Biochemist: The target is an ABM domain-containing protein: MKTLHLLFFALFTVLLSCNSDSKENLVVFVKYKTQPNKNIDAVVALKTLIGEVEKEEHFKQIKMYIDPNDNSNILLYEEWEDESYYKNEHMKTEHLQKFIGESSTFLAGPPEISFWKLNTVYE

The starting antibody Fv, numbered sequentially along each chain, is: VH: EVKLHQSGAELVNPGASVKISCKAPGYESSFLLLEWVKQRPGHGLEWIGEILPITGSTNYNEKFKDKATFTADTSSNTAYMQLSSLTSDDSAVYYCAKYFFAYWGQGTTVTVSS VL: DIELTQSPSSMYASLGERVTITCKASQDISDKLNWFQQKPGKSPKTLIYHASNLADGVPSRFSGSGSGQDYSLIISSLEFEDMGIYYCLQGYSLPWTFGGGTKLELK

Structural biologist: Every structure and binding outcome here comes from computation rather than experiment.

Biochemist: The first step changes VH serine 57 to arginine, in CDR-H2. The serine hydrogen-bonds to the target's Asn88 and Lys92. True or false: variant and parent bind about equally?

Structural biologist: False; the variant is predicted to bind far worse. No reliable pose emerges. A long, positive side chain may fit poorly beside the target's Lys92, where serine makes short polar contacts.

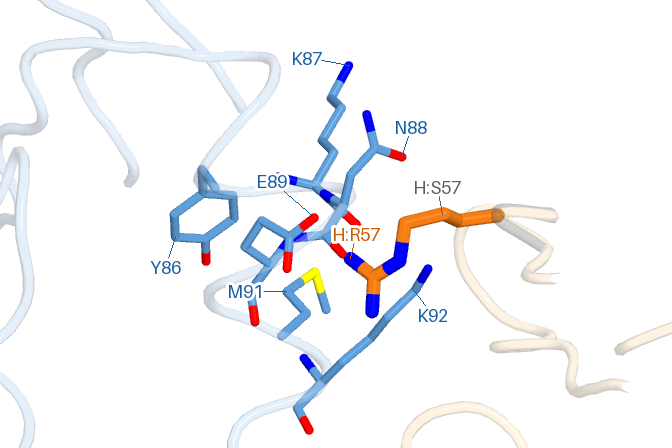
VH serine 57 (gray) to arginine (orange), overlaid on the parent's pose, with target residues including Asn88 and Lys92 in blue. Dashes in these pictures mark polar contacts in a single prediction; the discussion ignores those that don't recur across predictions.

Biochemist: What's the likely effect of VH leucine 32 to histidine with VL histidine 50 to arginine? The leucine rests against target Gln97, Ile100 and Gly101, and the histidine hydrogen-bonds to target Glu94.

Structural biologist: Likely a large loss in binding, with no dependable placement of the antibody. Polarity beside the target's Ile100 or a poor fit at its Glu94 could be responsible; the paired substitutions leave that open.

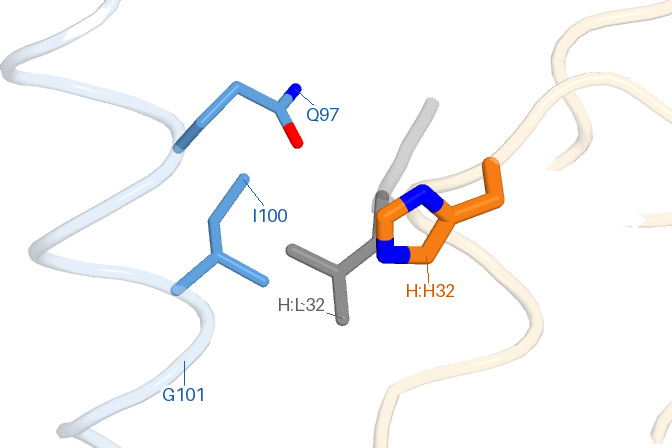
VH leucine 32 to histidine, with target Gln97, Ile100 and Gly101.

Biochemist: VL Lys32 forms a salt bridge with target Glu94. If we change lysine 32 to histidine, should we expect improvement?

Structural biologist: No, expect a steep decline. The complex becomes uncertain. Histidine is shorter and mostly uncharged at neutral pH, so it probably cannot replace lysine as the carboxylate's partner.

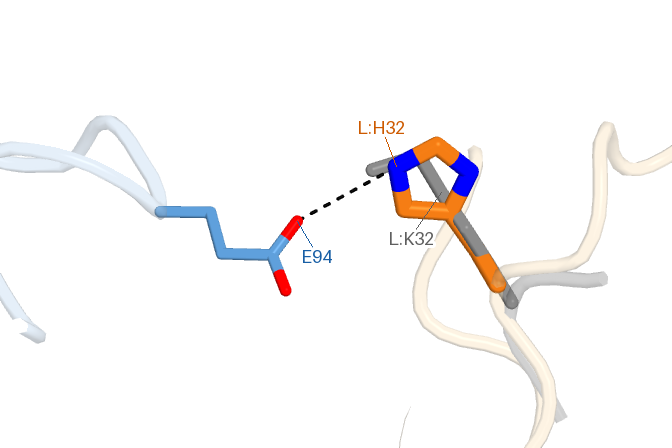
VL lysine 32 to histidine, with target Glu94.

Biochemist: VH Leu52 lies against target Met91. Does leucine 52 to tyrosine improve recognition?

Structural biologist: No, predicted recognition worsens sharply, and there is no trustworthy pose to inspect. My inference is that a rigid phenol ring is too bulky for the spot where leucine meets the methionine.

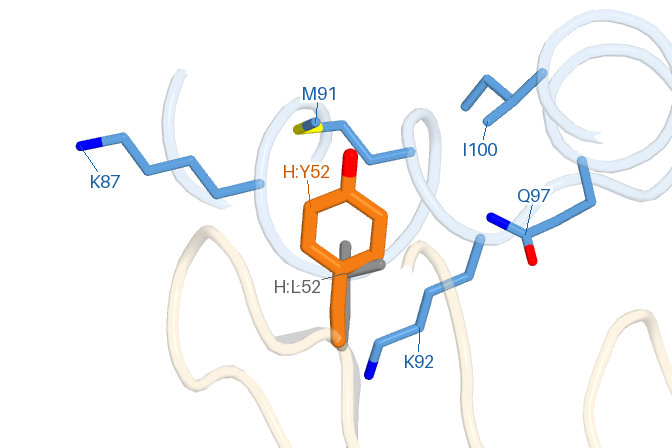
VH leucine 52 to tyrosine, overlaid on the parent's pose near target Met91 and Lys92.

Biochemist: In CDR-H1, VH Tyr27 hydrogen-bonds to the side chain and backbone of target Ser103 and touches Ser104, Gly109 and Pro110. Claim: tyrosine 27 to tryptophan leaves binding about equal. True or false?

Structural biologist: False; the variant is predicted to bind better and becomes the parent. Tryptophan gives up those hydrogen bonds and lies across target Ser103, Leu107, Gly109 and Pro110. Its broader ring probably covers this largely nonpolar loop more effectively. Meanwhile, VH Tyr99 shifts its contact from target Lys98 to Gly101.

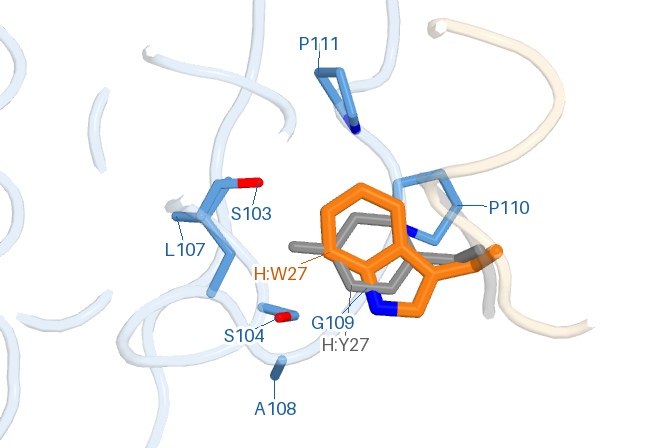
VH tyrosine 27 to tryptophan, with target Ser103, Leu107, Gly109 and Pro110.

Biochemist: VH Leu33 touches target Lys92 and Gln97, and its backbone hydrogen-bonds to that glutamine. What's the likely effect of leucine 33 to tyrosine?

Structural biologist: Likely a large loss. The model finds no convincing arrangement. The long, hydroxyl-tipped ring may be hard to accommodate while the backbone stays within reach of the glutamine.

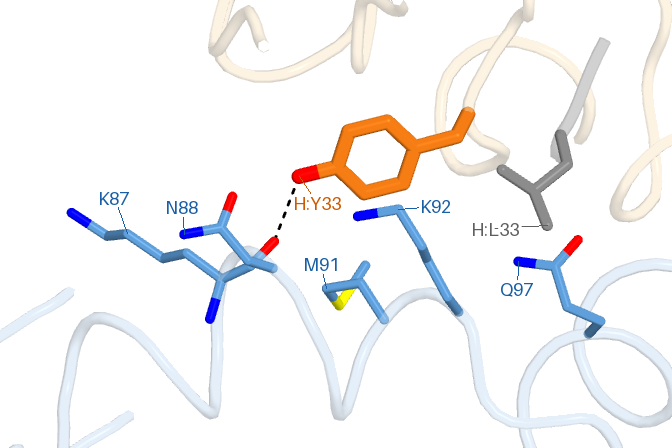
VH leucine 33 to tyrosine, with target Met91, Lys92 and Gln97.

Biochemist: VH Glu28 only grazes target Ile100 and Ser104. If we introduce glutamate 28 to phenylalanine, should the binder improve?

Structural biologist: No, expect a large decline. Phenylalanine contacts target Met91, Ile100, Pro110, Pro111 and Ile113, but the antibody sits differently. Much of that patch belongs to VH Phe31 in the parent, so the new ring may compete for it and disturb a better arrangement.

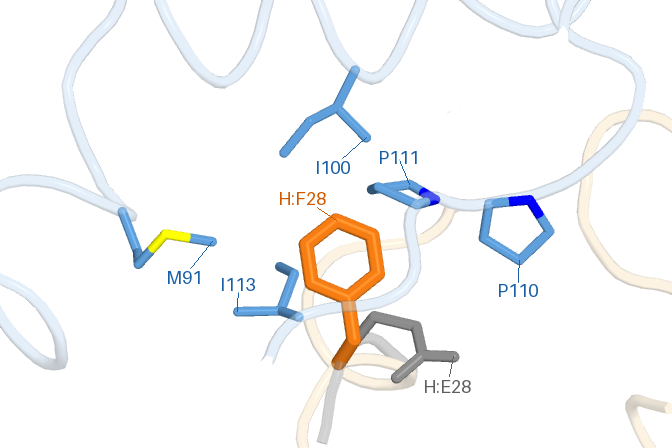
VH glutamate 28 to phenylalanine, with the parent overlaid on the new pose near target Met91, Ile100, Pro110, Pro111 and Ile113.

Biochemist: Does VH tryptophan 27 to phenylalanine with VH phenylalanine 31 to histidine improve recognition? The tryptophan covers target Ser103, Leu107, Gly109 and Pro110. VH Phe31 meets target Ile100, Pro110 and Pro111, with a backbone hydrogen bond to Gln97.

Structural biologist: No, modelled recognition is far worse, and the pose is unresolved. Shrinking one ring and making the other polar plausibly weakens the hydrophobic cover over the prolines, though I cannot apportion the loss.

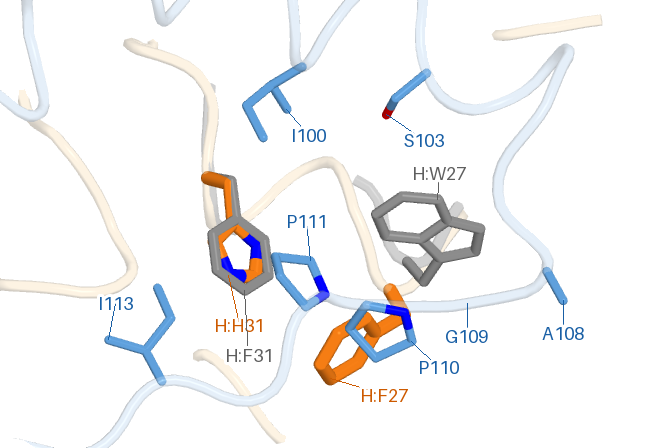
VH tryptophan 27 to phenylalanine and phenylalanine 31 to histidine, overlaid on the parent's pose near target Ile100, Pro110 and Pro111.

Biochemist: Next come VH leucine 33 to isoleucine, beside target Lys92 and Gln97, and VH leucine 52 to methionine, beside target Met91. True or false: binding stays about equal?

Structural biologist: False; computed binding is worse. VH Ile33 keeps the leucine's contacts, VH Met52 adds target Lys92, and VL His50 gains packing against target Glu94. However, VH Thr55 leaves target Met91, and VH Ser57 loses its hydrogen bond to target Asn88. Together, the altered shapes may nudge CDR-H2 out of place.

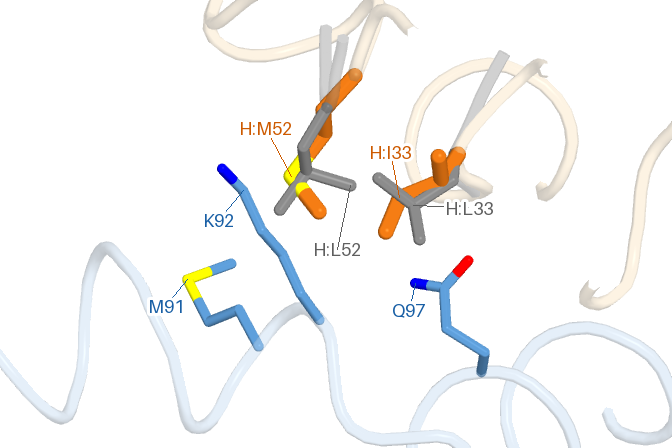
VH leucine 33 to isoleucine and leucine 52 to methionine, with target Met91, Lys92 and Gln97.

Biochemist: What's the likely effect of VH leucine 32 to isoleucine, where the leucine contacts target Gln97, Ile100 and Gly101?

Structural biologist: Likely no real change in predicted binding, so the parent keeps leucine. Isoleucine still meets target Gln97 and Ile100 but misses Gly101, suggesting that a similarly sized aliphatic group suffices.

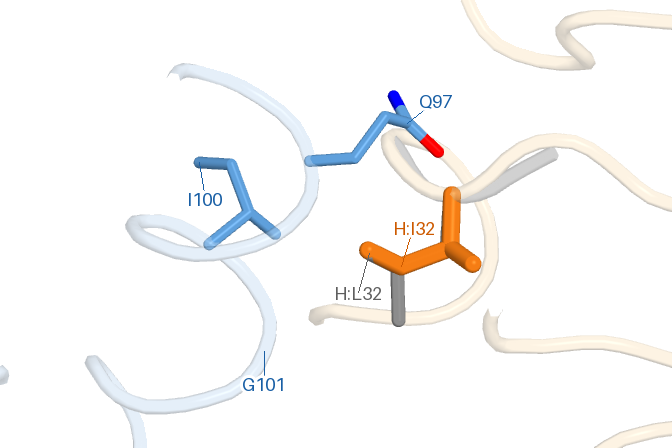
VH leucine 32 to isoleucine, with target Gln97, Ile100 and Gly101.

Biochemist: Back to VH Glu28, with its marginal contact to target Ile100 and Ser104. Should we expect improvement from glutamate 28 to glutamine?

Structural biologist: Yes, improvement is expected, and this becomes the parent, retaining VH Trp27. Glutamine settles against target Ile100 and hydrogen-bonds to Ser103. A neutral amide is probably easier to bury beside isoleucine than a carboxylate, and it can donate hydrogen bonds as well as accept them.

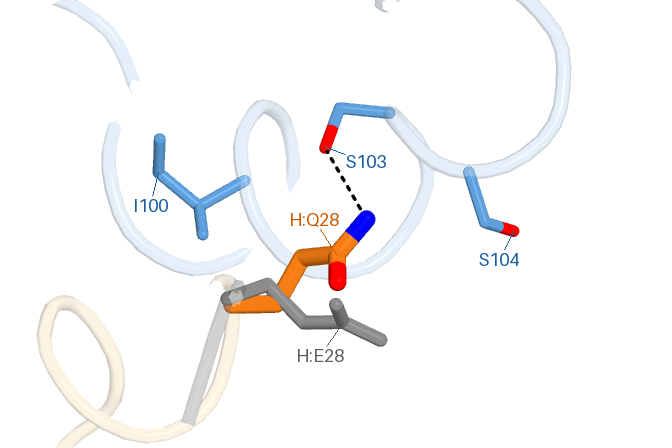
VH glutamate 28 to glutamine, with target Ile100, Ser103 and Ser104.

Biochemist: VH Trp27 now spans target Ser103, Leu107, Gly109, Pro110 and Pro111, while VL His50 hydrogen-bonds to target Glu94. Does VH tryptophan 27 to tyrosine with VL histidine 50 to threonine improve recognition?

Structural biologist: No, predicted recognition worsens greatly. Tyrosine reaches only target Ser104, Gly109 and Pro110, threonine scarcely reaches Glu94, and VH Gln28 loses its bond to target Ser103. The earlier advantage of tryptophan suggests that reversing it contributes, and the shorter threonine may add to the cost.

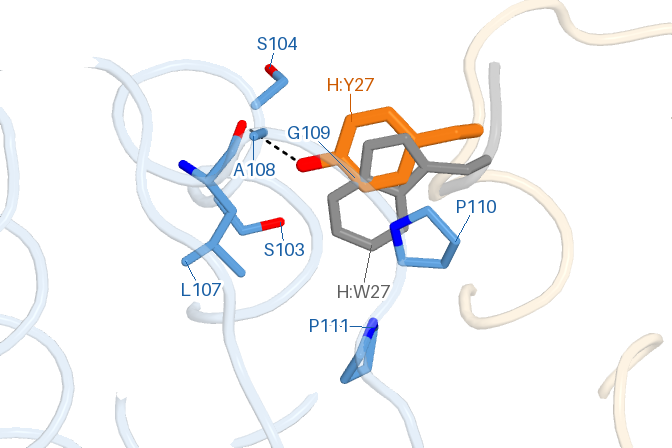
VH tryptophan 27 to tyrosine, with target Ser103, Ser104 and the loop from Leu107 to Pro111.

Biochemist: Take VH leucine 32 to isoleucine with VH leucine 52 to serine. The first leucine touches target Gln97, Ile100 and Gly101, the second now Met91 and Lys92. Claim: variant and parent bind about equally.

Structural biologist: False; the variant is predicted to bind far worse, without a credible pose. Since the isoleucine alone is neutral in an earlier parent, suspicion falls on serine, probably too small and polar to cover the target's Met91.

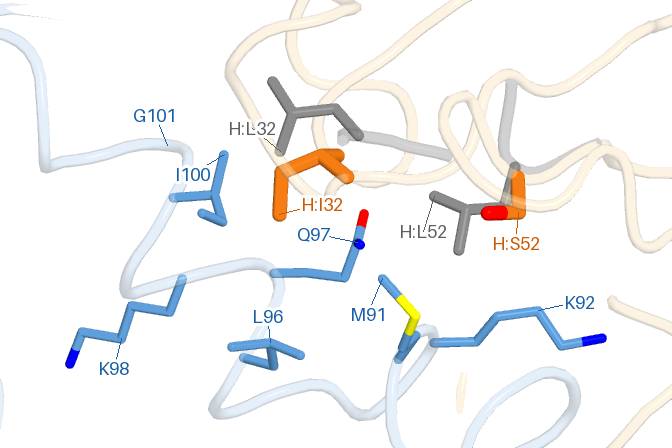
VH leucine 32 to isoleucine and leucine 52 to serine, overlaid on the parent's pose near target Met91, Lys92, Gln97 and Ile100.

Biochemist: What's the likely effect of VH leucine 33 to phenylalanine with VH leucine 52 to isoleucine? Both leucines touch target Lys92; the first also meets Gln97, the second Met91.

Structural biologist: Likely a loss in binding. Both replacements preserve those contacts, and VH Gln28 picks up target Ser104, but the hydrogen bond from VH Ser57 to target Asn88 disappears. It also vanishes with the other paired substitution at these positions, hinting that the leucines help align it.

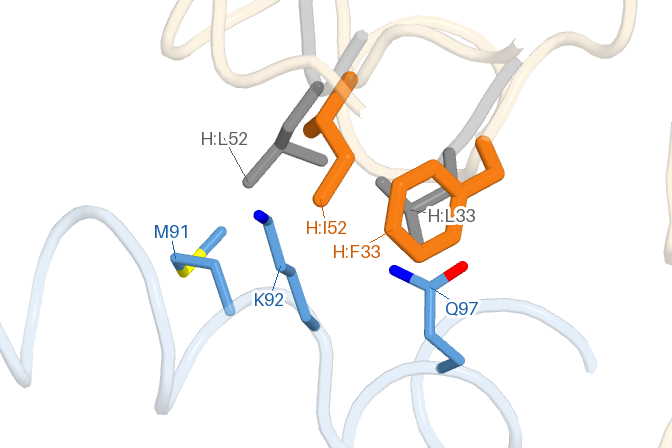
VH leucine 33 to phenylalanine and leucine 52 to isoleucine, with target Met91, Lys92 and Gln97.

Biochemist: VH Gln28 touches target Ile100 and hydrogen-bonds to Ser103. If we introduce glutamine 28 to methionine, should the binder improve?

Structural biologist: No, expect a large decline. Methionine contacts target Ile100 and Ser104, but the hydrogen bond is gone. Taken with phenylalanine and glutamate, this suggests a preference for a polar but uncharged side chain.

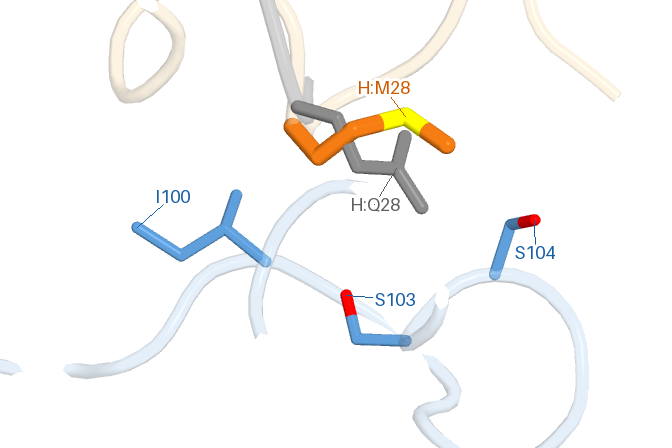
VH glutamine 28 to methionine, with target Ile100, Ser103 and Ser104.

Biochemist: Does VH leucine 34 to asparagine, in CDR-H1, with VH phenylalanine 100 to leucine, in CDR-H3, improve recognition? Neither original residue touches the target consistently.

Structural biologist: Yes, predicted recognition improves, and both substitutions pass into the parent. VH Leu100 now rests against target Glu94 and Gln97, while VH Asn34 still makes no lasting contact. Leucine may fit the helix better, and asparagine may adjust the loops from within, but neither is tested alone.

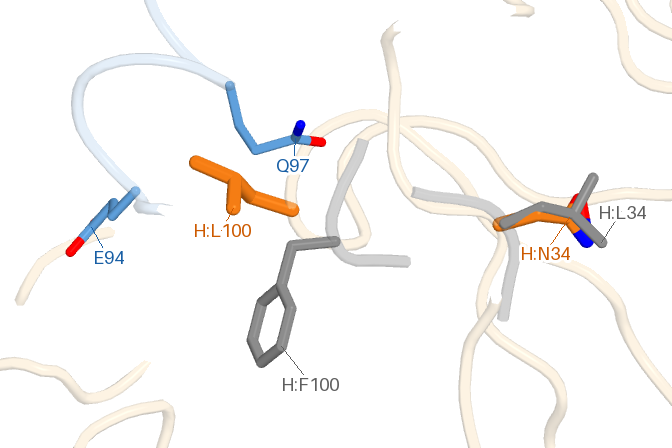
VH leucine 34 to asparagine and phenylalanine 100 to leucine, with target Glu94 and Gln97.

Biochemist: VH Ser57 sits against target Asn88 and hydrogen-bonds to it and Lys92. True or false: serine 57 to tyrosine leaves binding about equal?

Structural biologist: False; modelled binding is worse. Tyrosine touches and hydrogen-bonds to target Lys92 but abandons Asn88. VH Leu52 loses target Lys92, while VH Tyr99 gains a hydrogen bond to target Glu102. As with arginine, a large residue seems less suitable than serine.

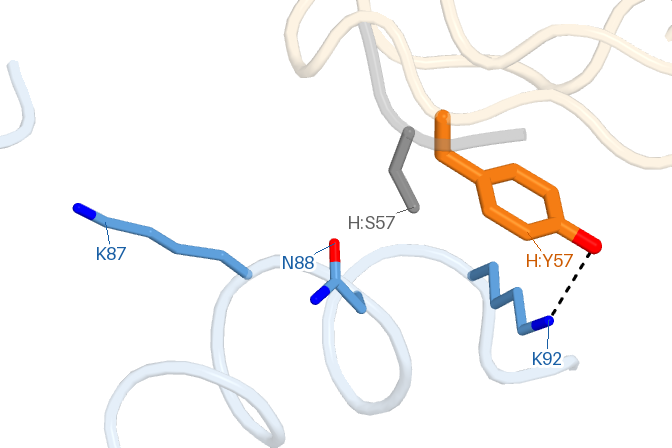
VH serine 57 to tyrosine, with target Lys87, Asn88 and Lys92.

Biochemist: Which design is best overall?

Structural biologist: The one carrying VH tyrosine 27 to tryptophan, glutamate 28 to glutamine, leucine 34 to asparagine and phenylalanine 100 to leucine, with VL unchanged. It has a confidently modelled interface and is predicted to bind far better than the start: VH: EVKLHQSGAELVNPGASVKISCKAPGWQSSFLLNEWVKQRPGHGLEWIGEILPITGSTNYNEKFKDKATFTADTSSNTAYMQLSSLTSDDSAVYYCAKYLFAYWGQGTTVTVSS VL: DIELTQSPSSMYASLGERVTITCKASQDISDKLNWFQQKPGKSPKTLIYHASNLADGVPSRFSGSGSGQDYSLIISSLEFEDMGIYYCLQGYSLPWTFGGGTKLELK

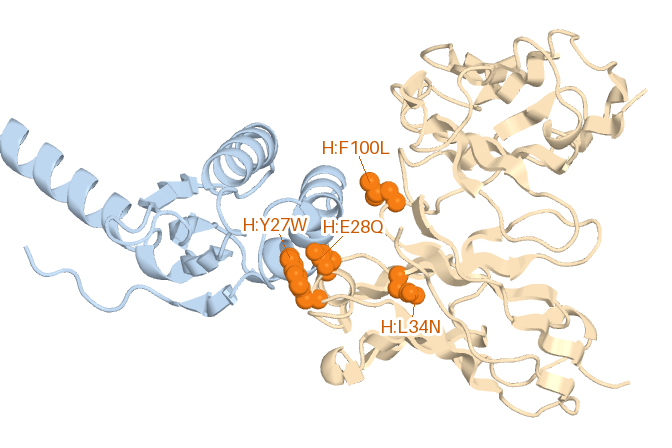
The whole final complex, with the target pale blue, the binder pale orange and side chains that differ from the start as orange spheres.

Biochemist: So what does this target want from a binder?

Structural biologist: The predictions favor broad hydrophobic rings, VH Trp27 and Phe31, over the target's Ile100 and its loop around Pro110. Beside them they favor a neutral amide at VH 28, although its hydrogen bond to target Ser103 is absent from the final model, so that bond may not be the whole explanation.

Along the target's helical surface, they favor leucines at VH 32, 33 and 52, with isoleucine tolerated at 32, and the pairing of VH Asn34 with Leu100. The backbones of VH 31 and 33 hold target Gln97, while VH Thr55 and Tyr99 add packing. Small, polar VH Ser57 links target Asn88 and Lys92, and positive VL Lys32 joins VL His50 in engaging target Glu94.

They disfavor large residues at VH 57, tyrosine at VH 33 or 52, hydrophobic replacements at VH 28, and disturbing the partners of target Glu94. They also warn against gaining new contacts at the price of a shifted pose or the hydrogen bond to target Asn88.